Nanobody mutations against a TRASH domain protein from Planctomycetota

The most distinctive residue of this site is a loop methionine whose flexible, greasy side chain is surrounded by several residues of the starting nanobody. It belongs to the target, a Planctomycetota protein annotated as containing a TRASH transcription regulator C-terminal archaeal domain. All structures and binding effects here are computed, not measured, and may be mistaken.

The target sequence is: MPPQAVAQQQTMTHQPAVASSGGVINHKLCPVMGEPLGSMGDPVPVTVGGETLFVCCRGCVKKVKADPAKYFAIARNE

The starting nanobody is: QVQLQESGGGLVQAGGSLRLSCAASGTISSVYYWGWYRQAPGKQREWVAGINYSGRPYYADFVKGRFTISRDNAKNTVFLQMNSLKPEDTAVYYCNRRDPYEDYDTIPWGKGTQVTVSS

The predicted pose of the binder on its target:
Amino acid sequence: MPPQAVAQQQTMTHQPAVASSGGVINHKLCPVMGEPLGSMGDPVPVTVGGETLFVCCRGCVKKVKADPAKYFAIARNE
Amino acid sequence: QVQLQESGGGLVQAGGSLRLSCAASGTISSVYYWGWYRQAPGKQREWVAGINYSGRPYYADFVKGRFTISRDNAKNTVFLQMNSLKPEDTAVYYCNRRDPYEDYDTIPWGKGTQVTVSS
Repeated sequence: MPPQAVAQQQTMTHQPAVASSGGVINHKLCPVMGEPLGSMGDPVPVTVGGETLFVCCRGCVKKVKADPAKYFAIARNE
Repeated sequence: QVQLQESGGGLVQAGGSLRLSCAASGTISSVYYWGWYRQAPGKQREWVAGINYSGRPYYADFVKGRFTISRDNAKNTVFLQMNSLKPEDTAVYYCNRRDPYEDYDTIPWGKGTQVTVSS
């Protein structure tokens, strides 16, 4: 069945889920531990106040949430 | 509980070499990542090198090929061979080991080993 009305649905899979987060920070190192993102598996996103950074593992999430200003500044200034 | 013991630091002339060791003891369930970190006076602790579960090494840009991380899983030990040392490498060096779910605030840190590089 070549006529797939579903073809229009495929275009919707290219968009990120977070429409308001033009604040995804581009950085390569975990701002908590300093090692490269990906060294301990898939980087873990942390979103605070519409901005998103990544940490090396789930063990760093609480640290970012306890002091977001510090870790977002580290990520921006990488 | 894991205890970490760093050793091998010392005073060395610029251009010299040191080999750091870090032995882990106590309750050790798994090792996902060994890391070496350093802290100079008045500075924040910074990552130097790491080696992940597969044995793949990673290095900070400032290392520039001068340091080599290695491990001996049977002895729960990680090493840092440091060559071509510079005065800016002067710091207390720390190791740790982690898994992906270990809370940052529960990460075991040793007392560190002092590396001093004279010009």

Numbering is sequential along each chain, with no antibody scheme. That methionine is the target's Met33, and its loop continues through Glu35, Pro36, Ser39 and Met40. A nearby target helix presents Arg58, Gly59, Lys62 and Lys63. The binder meets the loop with framework aromatics and its CDRs, while CDR3 also runs along the helix. Every mutation is in the binder, and each candidate is built from and compared with the best design so far.

The first candidate puts valine in place of Tyr104 in CDR3, and predicted affinity increases. The tyrosine lies against the target's Val32, Met33 and Lys63. Valine keeps Met33 and the backbone hydrogen bond to Gly59, and settles against Gly59 and Cys60, while the binder's Asp105 moves against the target's Lys63. A compact, branched side chain seems to fit better beside the helix. Valine is carried forward.

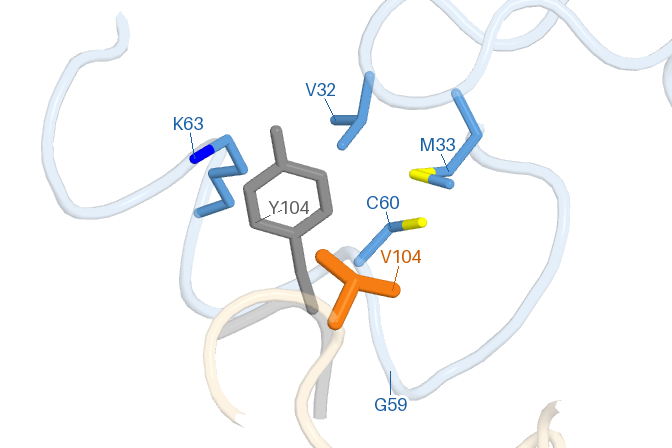
Valine in place of Tyr104 near the target's Met33, Gly59 and Cys60, with the old side chain gray, the new one orange and target residues blue. Dashes in these pictures mark polar contacts in a single prediction; the description keeps to bonds found in a majority of the models.

Histidine in place of Val104 is predicted to diminish binding. It only grazes the target's Met33, Gly59 and Cys60, and the backbone bond to Gly59 disappears, as does a bond from the binder's Tyr33 to the target's Met40 backbone. A polar ring probably suits this nonpolar niche poorly, so valine stays.

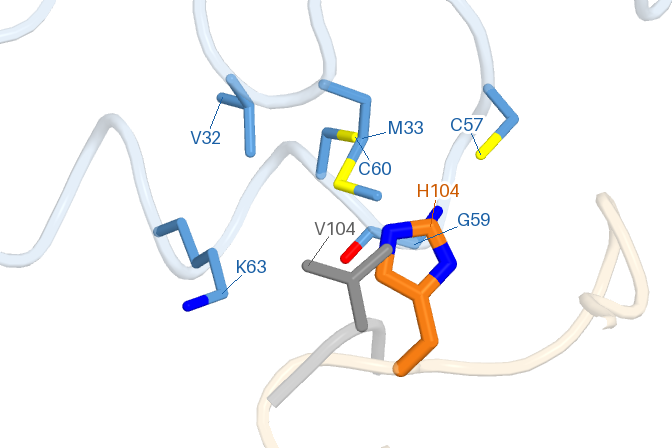
Histidine in place of Val104, with the target's Met33, Gly59 and Cys60.

Arginine in place of Tyr101, also in CDR3, is predicted to be neutral. The tyrosine rests against the target's Arg58, whereas arginine merely brushes Gly59. That ring contact apparently contributes little, but with nothing gained, tyrosine is retained.

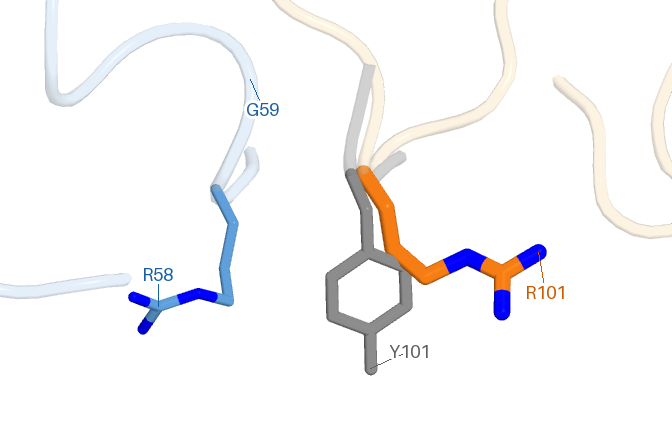
Arginine in place of Tyr101, beside the target's Arg58 and Gly59.

Tyrosine in place of Val104, together with serine in place of Thr106, gives a poorer predicted binder. Tyrosine resumes its original contacts, giving up the fit against the target's Gly59 and Cys60, and the binder's Asp105 no longer lies snugly along Lys63. Neither residue at 106 touches the target consistently. Since the tyrosine-to-valine swap has been seen alone, its reversal is the likely cause.

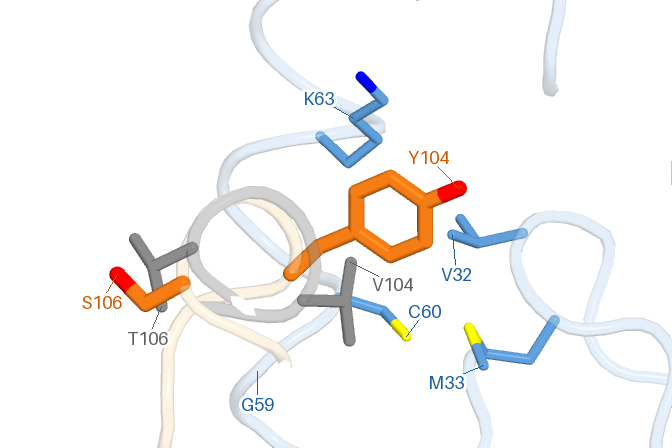
Tyrosine in place of Val104 and serine in place of Thr106, with the target's Val32, Met33 and Lys63.

The next candidate has aspartate in place of Tyr33 in CDR1, plus glutamate in place of Pro100, serine in place of Asp103 and tryptophan in place of Asp105 in CDR3. It is expected to be a much weaker binder. No reliable bound arrangement emerges, so the new contacts are unknown. It removes the ring covering the target's Ser39 and Met40 and the charge paired with Lys63, but the blame cannot be divided.

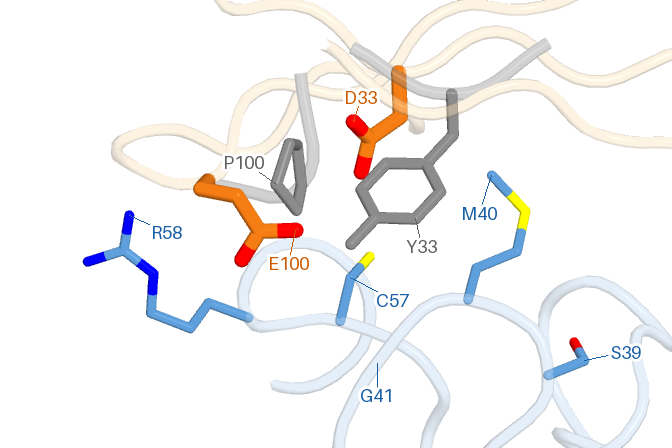
Glutamate in place of Pro100 and aspartate in place of Tyr33, with the target's Ser39, Met40 and Arg58.

With isoleucine alone in place of Tyr33, predicted affinity decreases. Isoleucine still touches the target's Met40, but misses Ser39 and cannot hydrogen bond to the Met40 backbone. The binder's framework Trp109 also loses the target's Met33. Hydrophobicity by itself seems insufficient here, and tyrosine remains.

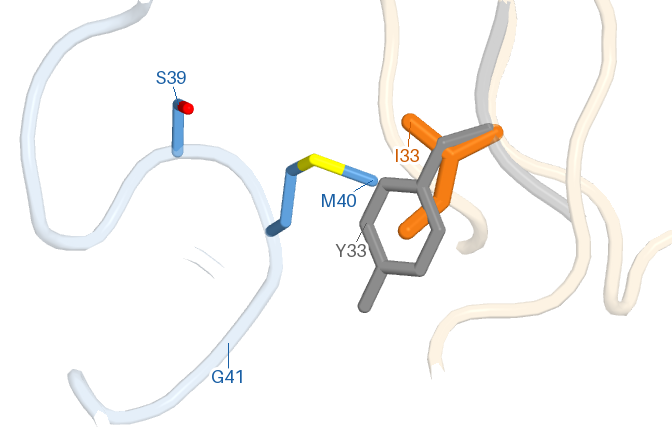
Isoleucine in place of Tyr33, beside the target's Ser39 and Met40.

Aspartate in place of Asn52 in CDR2, combined with alanine in place of Val104, is predicted to be deleterious. Residue 52 just skims the target's Ser39 either way. Alanine keeps the Met33 contact and the Gly59 backbone bond but no longer fills the space against Gly59 and Cys60. It may simply be too small, although the added charge at 52 could also matter.

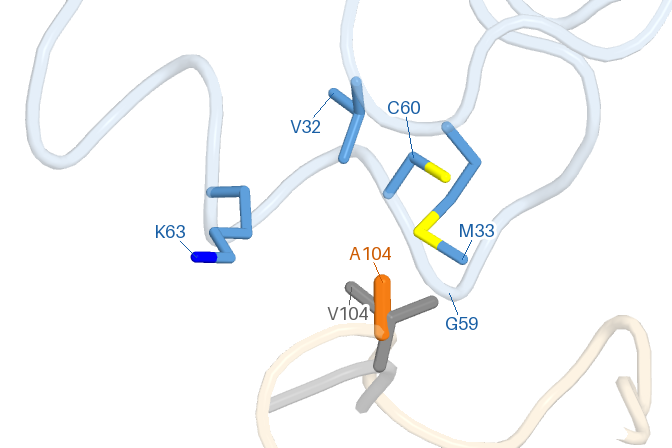
Alanine in place of Val104, with the target's Met33, Gly59 and Cys60.

Threonine in place of Ile28 in CDR1 and glutamine in place of Pro100 are together predicted to boost binding. Residue 28 stays clear of the target, and glutamine makes the same backbone bonds to the target's Arg58 and Gly59 as proline. The binder's Tyr33 even loses its bond to the Met40 backbone, so the contacts do not explain the gain. Both mutations join the best design so far.

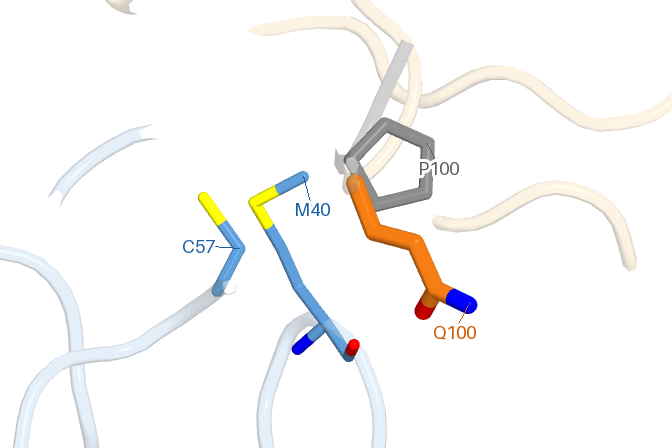
Glutamine in place of Pro100, near the target's Met40 and Cys57.

Glutamate in place of Gln100 with histidine in place of Asp103 makes a far poorer predicted binder. The backbone bonds at 100 survive, and histidine leans on the target's Lys62, which aspartate hardly reaches in this model. However, the binder's Val104 pulls away from the target's Gly59 and Cys60. Moving a negative charge away from the lysines and unseating the valine could both contribute. Neither mutation is kept.

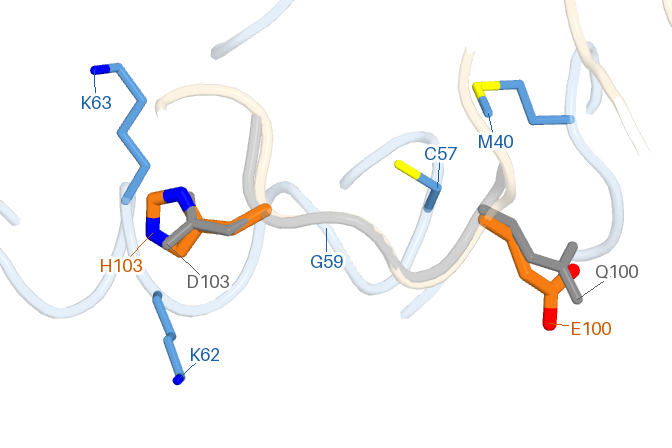
Glutamate in place of Gln100 and histidine in place of Asp103, with the target's Met40, Gly59 and Lys62.

Another candidate combines tryptophan in place of Tyr58 in CDR2 with asparagine in place of Asp99, isoleucine in place of Val104 and valine in place of Ile107 in CDR3. The set is predicted to be beneficial. Tryptophan's broader ring adds the target's Pro36 to the Ser39 contact. Isoleucine trades the fit against Gly59 and Cys60 for Lys63, keeping Met33 and the backbone bond. Residue 99 still only grazes Met40, and 107 gives up a faint touch on Met33.

Elsewhere, the binder's Tyr32 now meets the target's Met40, Tyr33 reaches Glu35, and Gln100 hydrogen bonds to the Met40 backbone. Fuller coverage of the target loop is a plausible explanation, though no single mutation can be credited. All four are carried forward.

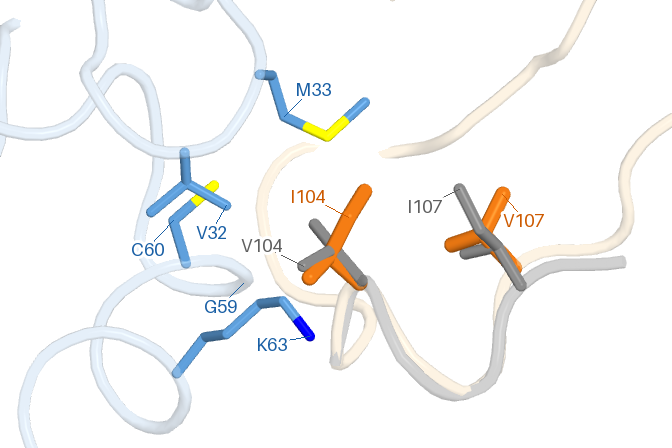
Isoleucine in place of Val104 and valine in place of Ile107, with the target's Met33, Gly59 and Lys63.

With lysine in place of Tyr32 and proline in place of Tyr33, predicted affinity decreases sharply. Lysine finds no lasting contact, and proline keeps the target's Met40 but not Glu35. The interface shifts, with the binder's Trp47 leaving the target's Gly34 and its Arg98 leaving Met33. New contacts from Trp58 and Gln100 apparently cannot make up for losing both CDR1 rings.

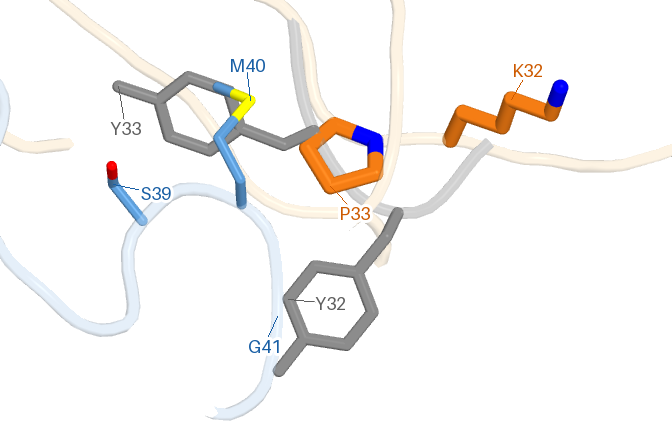
Proline in place of Tyr33 and lysine in place of Tyr32 near the target's Ser39 and Met40, with the old binder laid onto the new pose.

Glutamine in place of Tyr33 is expected to make a weaker binder. It touches the target's Met40 and hydrogen bonds to the Ser39 backbone, but drops Glu35, and the binder's Tyr32 and Gln100 lose their holds on Met40. The tyrosine, which stays, probably helps position its neighbors as well as making its own contacts.

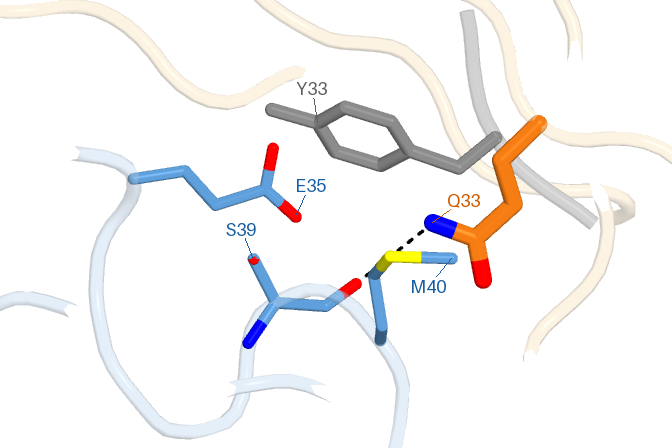
Glutamine in place of Tyr33, with the target's Glu35, Ser39 and Met40.

Isoleucine in place of Tyr33, paired with isoleucine in place of Arg98 in CDR3, is predicted to be strongly deleterious. The complex cannot be modelled with confidence. Arg98 normally touches both the target's Met33 and Met40 while forming a salt bridge with Glu35, a combination isoleucine cannot offer. Isoleucine at 33 alone carried a milder penalty in an earlier background, which suggests that losing the arginine adds considerably.

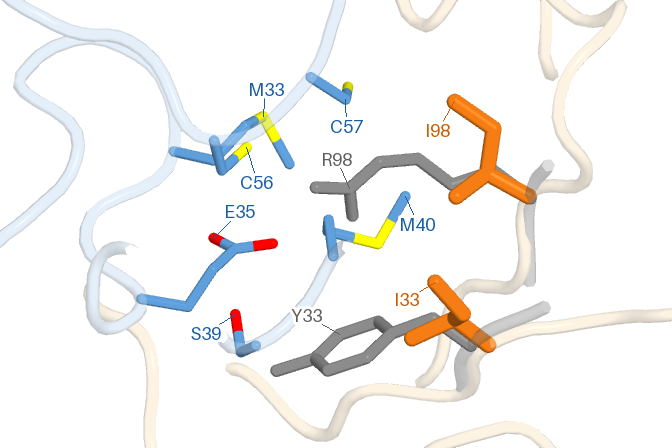
Isoleucine in place of both Arg98 and Tyr33, laid onto the earlier design's pose, with the target's Met33, Glu35 and Met40.

Next come phenylalanine in place of Tyr33, phenylalanine in place of Asn96, lysine in place of Asn99 and arginine in place of Tyr101. Together they are predicted to diminish binding greatly. Phenylalanine at 33 covers the target's Glu35, Ser39 and Met40, and the lysine makes no consistent contact. Phenylalanine at 96 edges up to Glu35, and the binder's framework Tyr37 loses its hydrogen bond to that residue. Arg101 now sits close to the target's Arg58, like charge against like. The lost bond and the repulsion are both plausible costs, though arginine alone was neutral earlier.

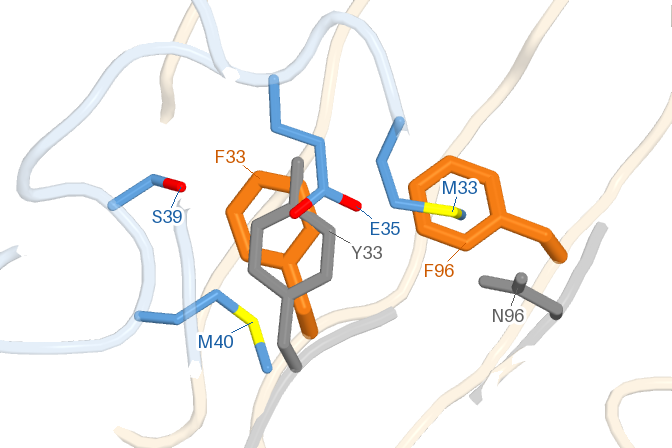
Phenylalanine in place of both Tyr33 and Asn96, with the target's Met33, Glu35 and Met40.

Serine in place of Tyr32 yields a poorer predicted binder. The short side chain scarcely reaches the target's Met40, and the binder's Gln100 loses its bond to that residue's backbone. This single mutation suggests that the ring's cover over the methionine is useful, and Tyr32 is kept.

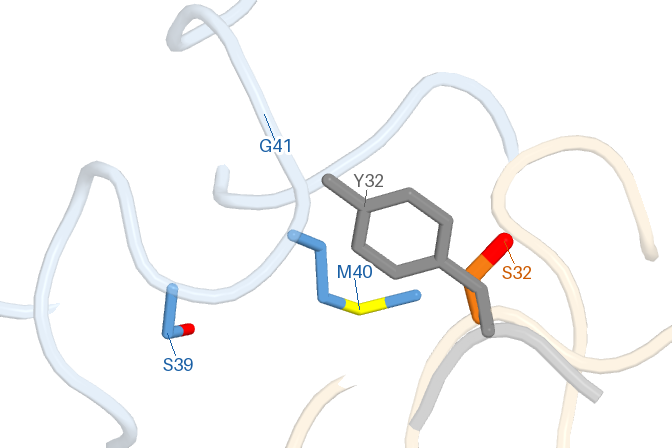
Serine in place of Tyr32, beside the target's Ser39, Met40 and Gly41.

With tyrosine in place of Trp58, aspartate in place of Asn99, valine in place of Gln100 and alanine in place of Val107, predicted affinity decreases steeply. Tyrosine keeps the target's Ser39 but loses Pro36. None of the three new CDR3 residues holds onto the target, so the bonds from 100 to the Met40 and Arg58 backbones vanish. This part of CDR3 seems to lift away, though which mutation drives that is unclear.

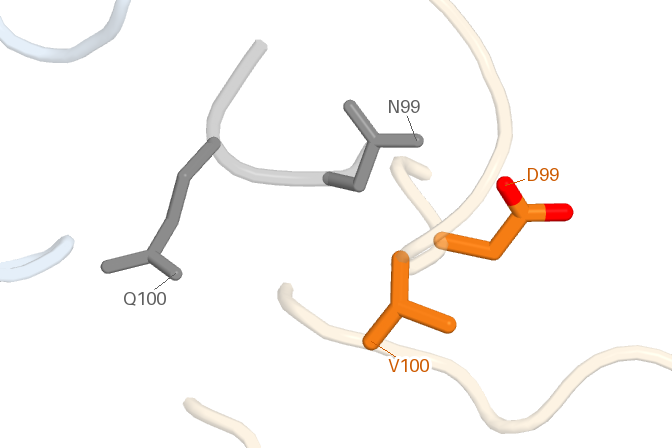
Valine in place of Gln100 and aspartate in place of Asn99, with the old binder laid onto the new pose and no target residue close enough to draw.

A candidate with alanine in place of Tyr33, valine in place of Gln100, aspartate in place of Tyr101 and glutamine in place of Asp103 is expected to be a far weaker binder. Aspartate gains a salt bridge with the target's Arg58, and valine nestles against Met40 and Cys57. Against that, alanine misses Glu35, valine cannot supply glutamine's bond to Met40, the binder's Tyr32 leaves Met40, and the salt bridge from 103 to Lys62 becomes a simple contact. The losses appear to outweigh the new charge pair.

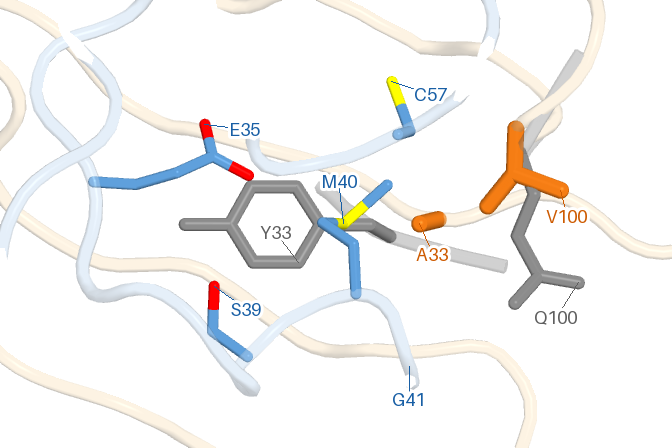
Valine in place of Gln100 and alanine in place of Tyr33, with the target's Glu35, Met40 and Cys57.

Tryptophan in place of Tyr32, glutamine in place of Arg98, arginine in place of Asn99 and glutamate in place of Asp103 are jointly predicted to be highly deleterious. The model offers no trustworthy placement on the target. Glutamine lacks the charge to pair with the target's Glu35, echoing the other candidate without Arg98, but the remaining mutations may share responsibility.

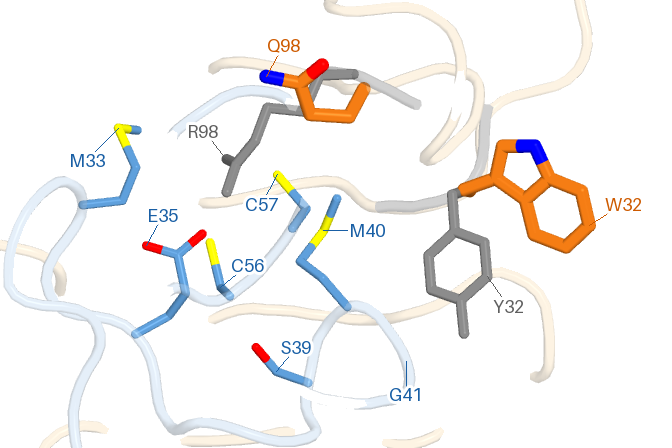
Glutamine in place of Arg98 and tryptophan in place of Tyr32, laid onto the earlier design's pose, with the target's Met33, Glu35 and Met40.

The best design overall carries Thr28, Trp58, Asn99, Gln100, Ile104 and Val107 as its differences from the start. It is a far better predicted binder than the starting nanobody, with a confidently modelled interface.

Its sequence is: QVQLQESGGGLVQAGGSLRLSCAASGTTSSVYYWGWYRQAPGKQREWVAGINYSGRPWYADFVKGRFTISRDNAKNTVFLQMNSLKPEDTAVYYCNRRNQYEDIDTVPWGKGTQVTVSS

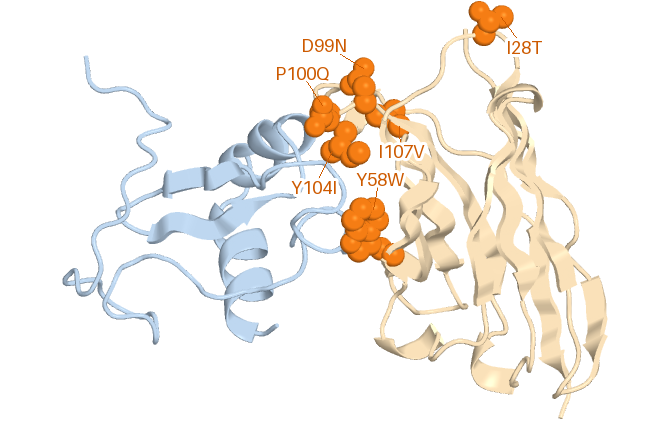
The whole final complex, with the target pale blue, the binder pale orange and side chains that differ from the start as orange spheres.

The predictions favor a binder that encloses both target methionines and satisfies the glutamate between them. The binder's Arg98 engages all three, though it was never mutated alone. Framework Tyr37 and Trp109 cover the target's Met33, Tyr37 bonds to Glu35, and Trp47 lies along Gly34 to Pro36. Tyrosines at binder positions 32 and 33 cover Met40, and the best design adds tryptophan at 58 over Pro36 and Ser39, with glutamine at 100 bonding to the Met40 backbone.

Along the target helix, the predictions favor a branched aliphatic residue at binder position 104, valine or isoleucine, with its backbone bonded to Gly59, and aspartates at 103 and 105 facing Lys62 and Lys63. Position 101 looks more tolerant. They argue against tyrosine, histidine and probably alanine at 104, against replacing the CDR1 tyrosines with nonaromatic residues, and against combinations that remove Arg98 or disturb the bonds to the target's Glu35.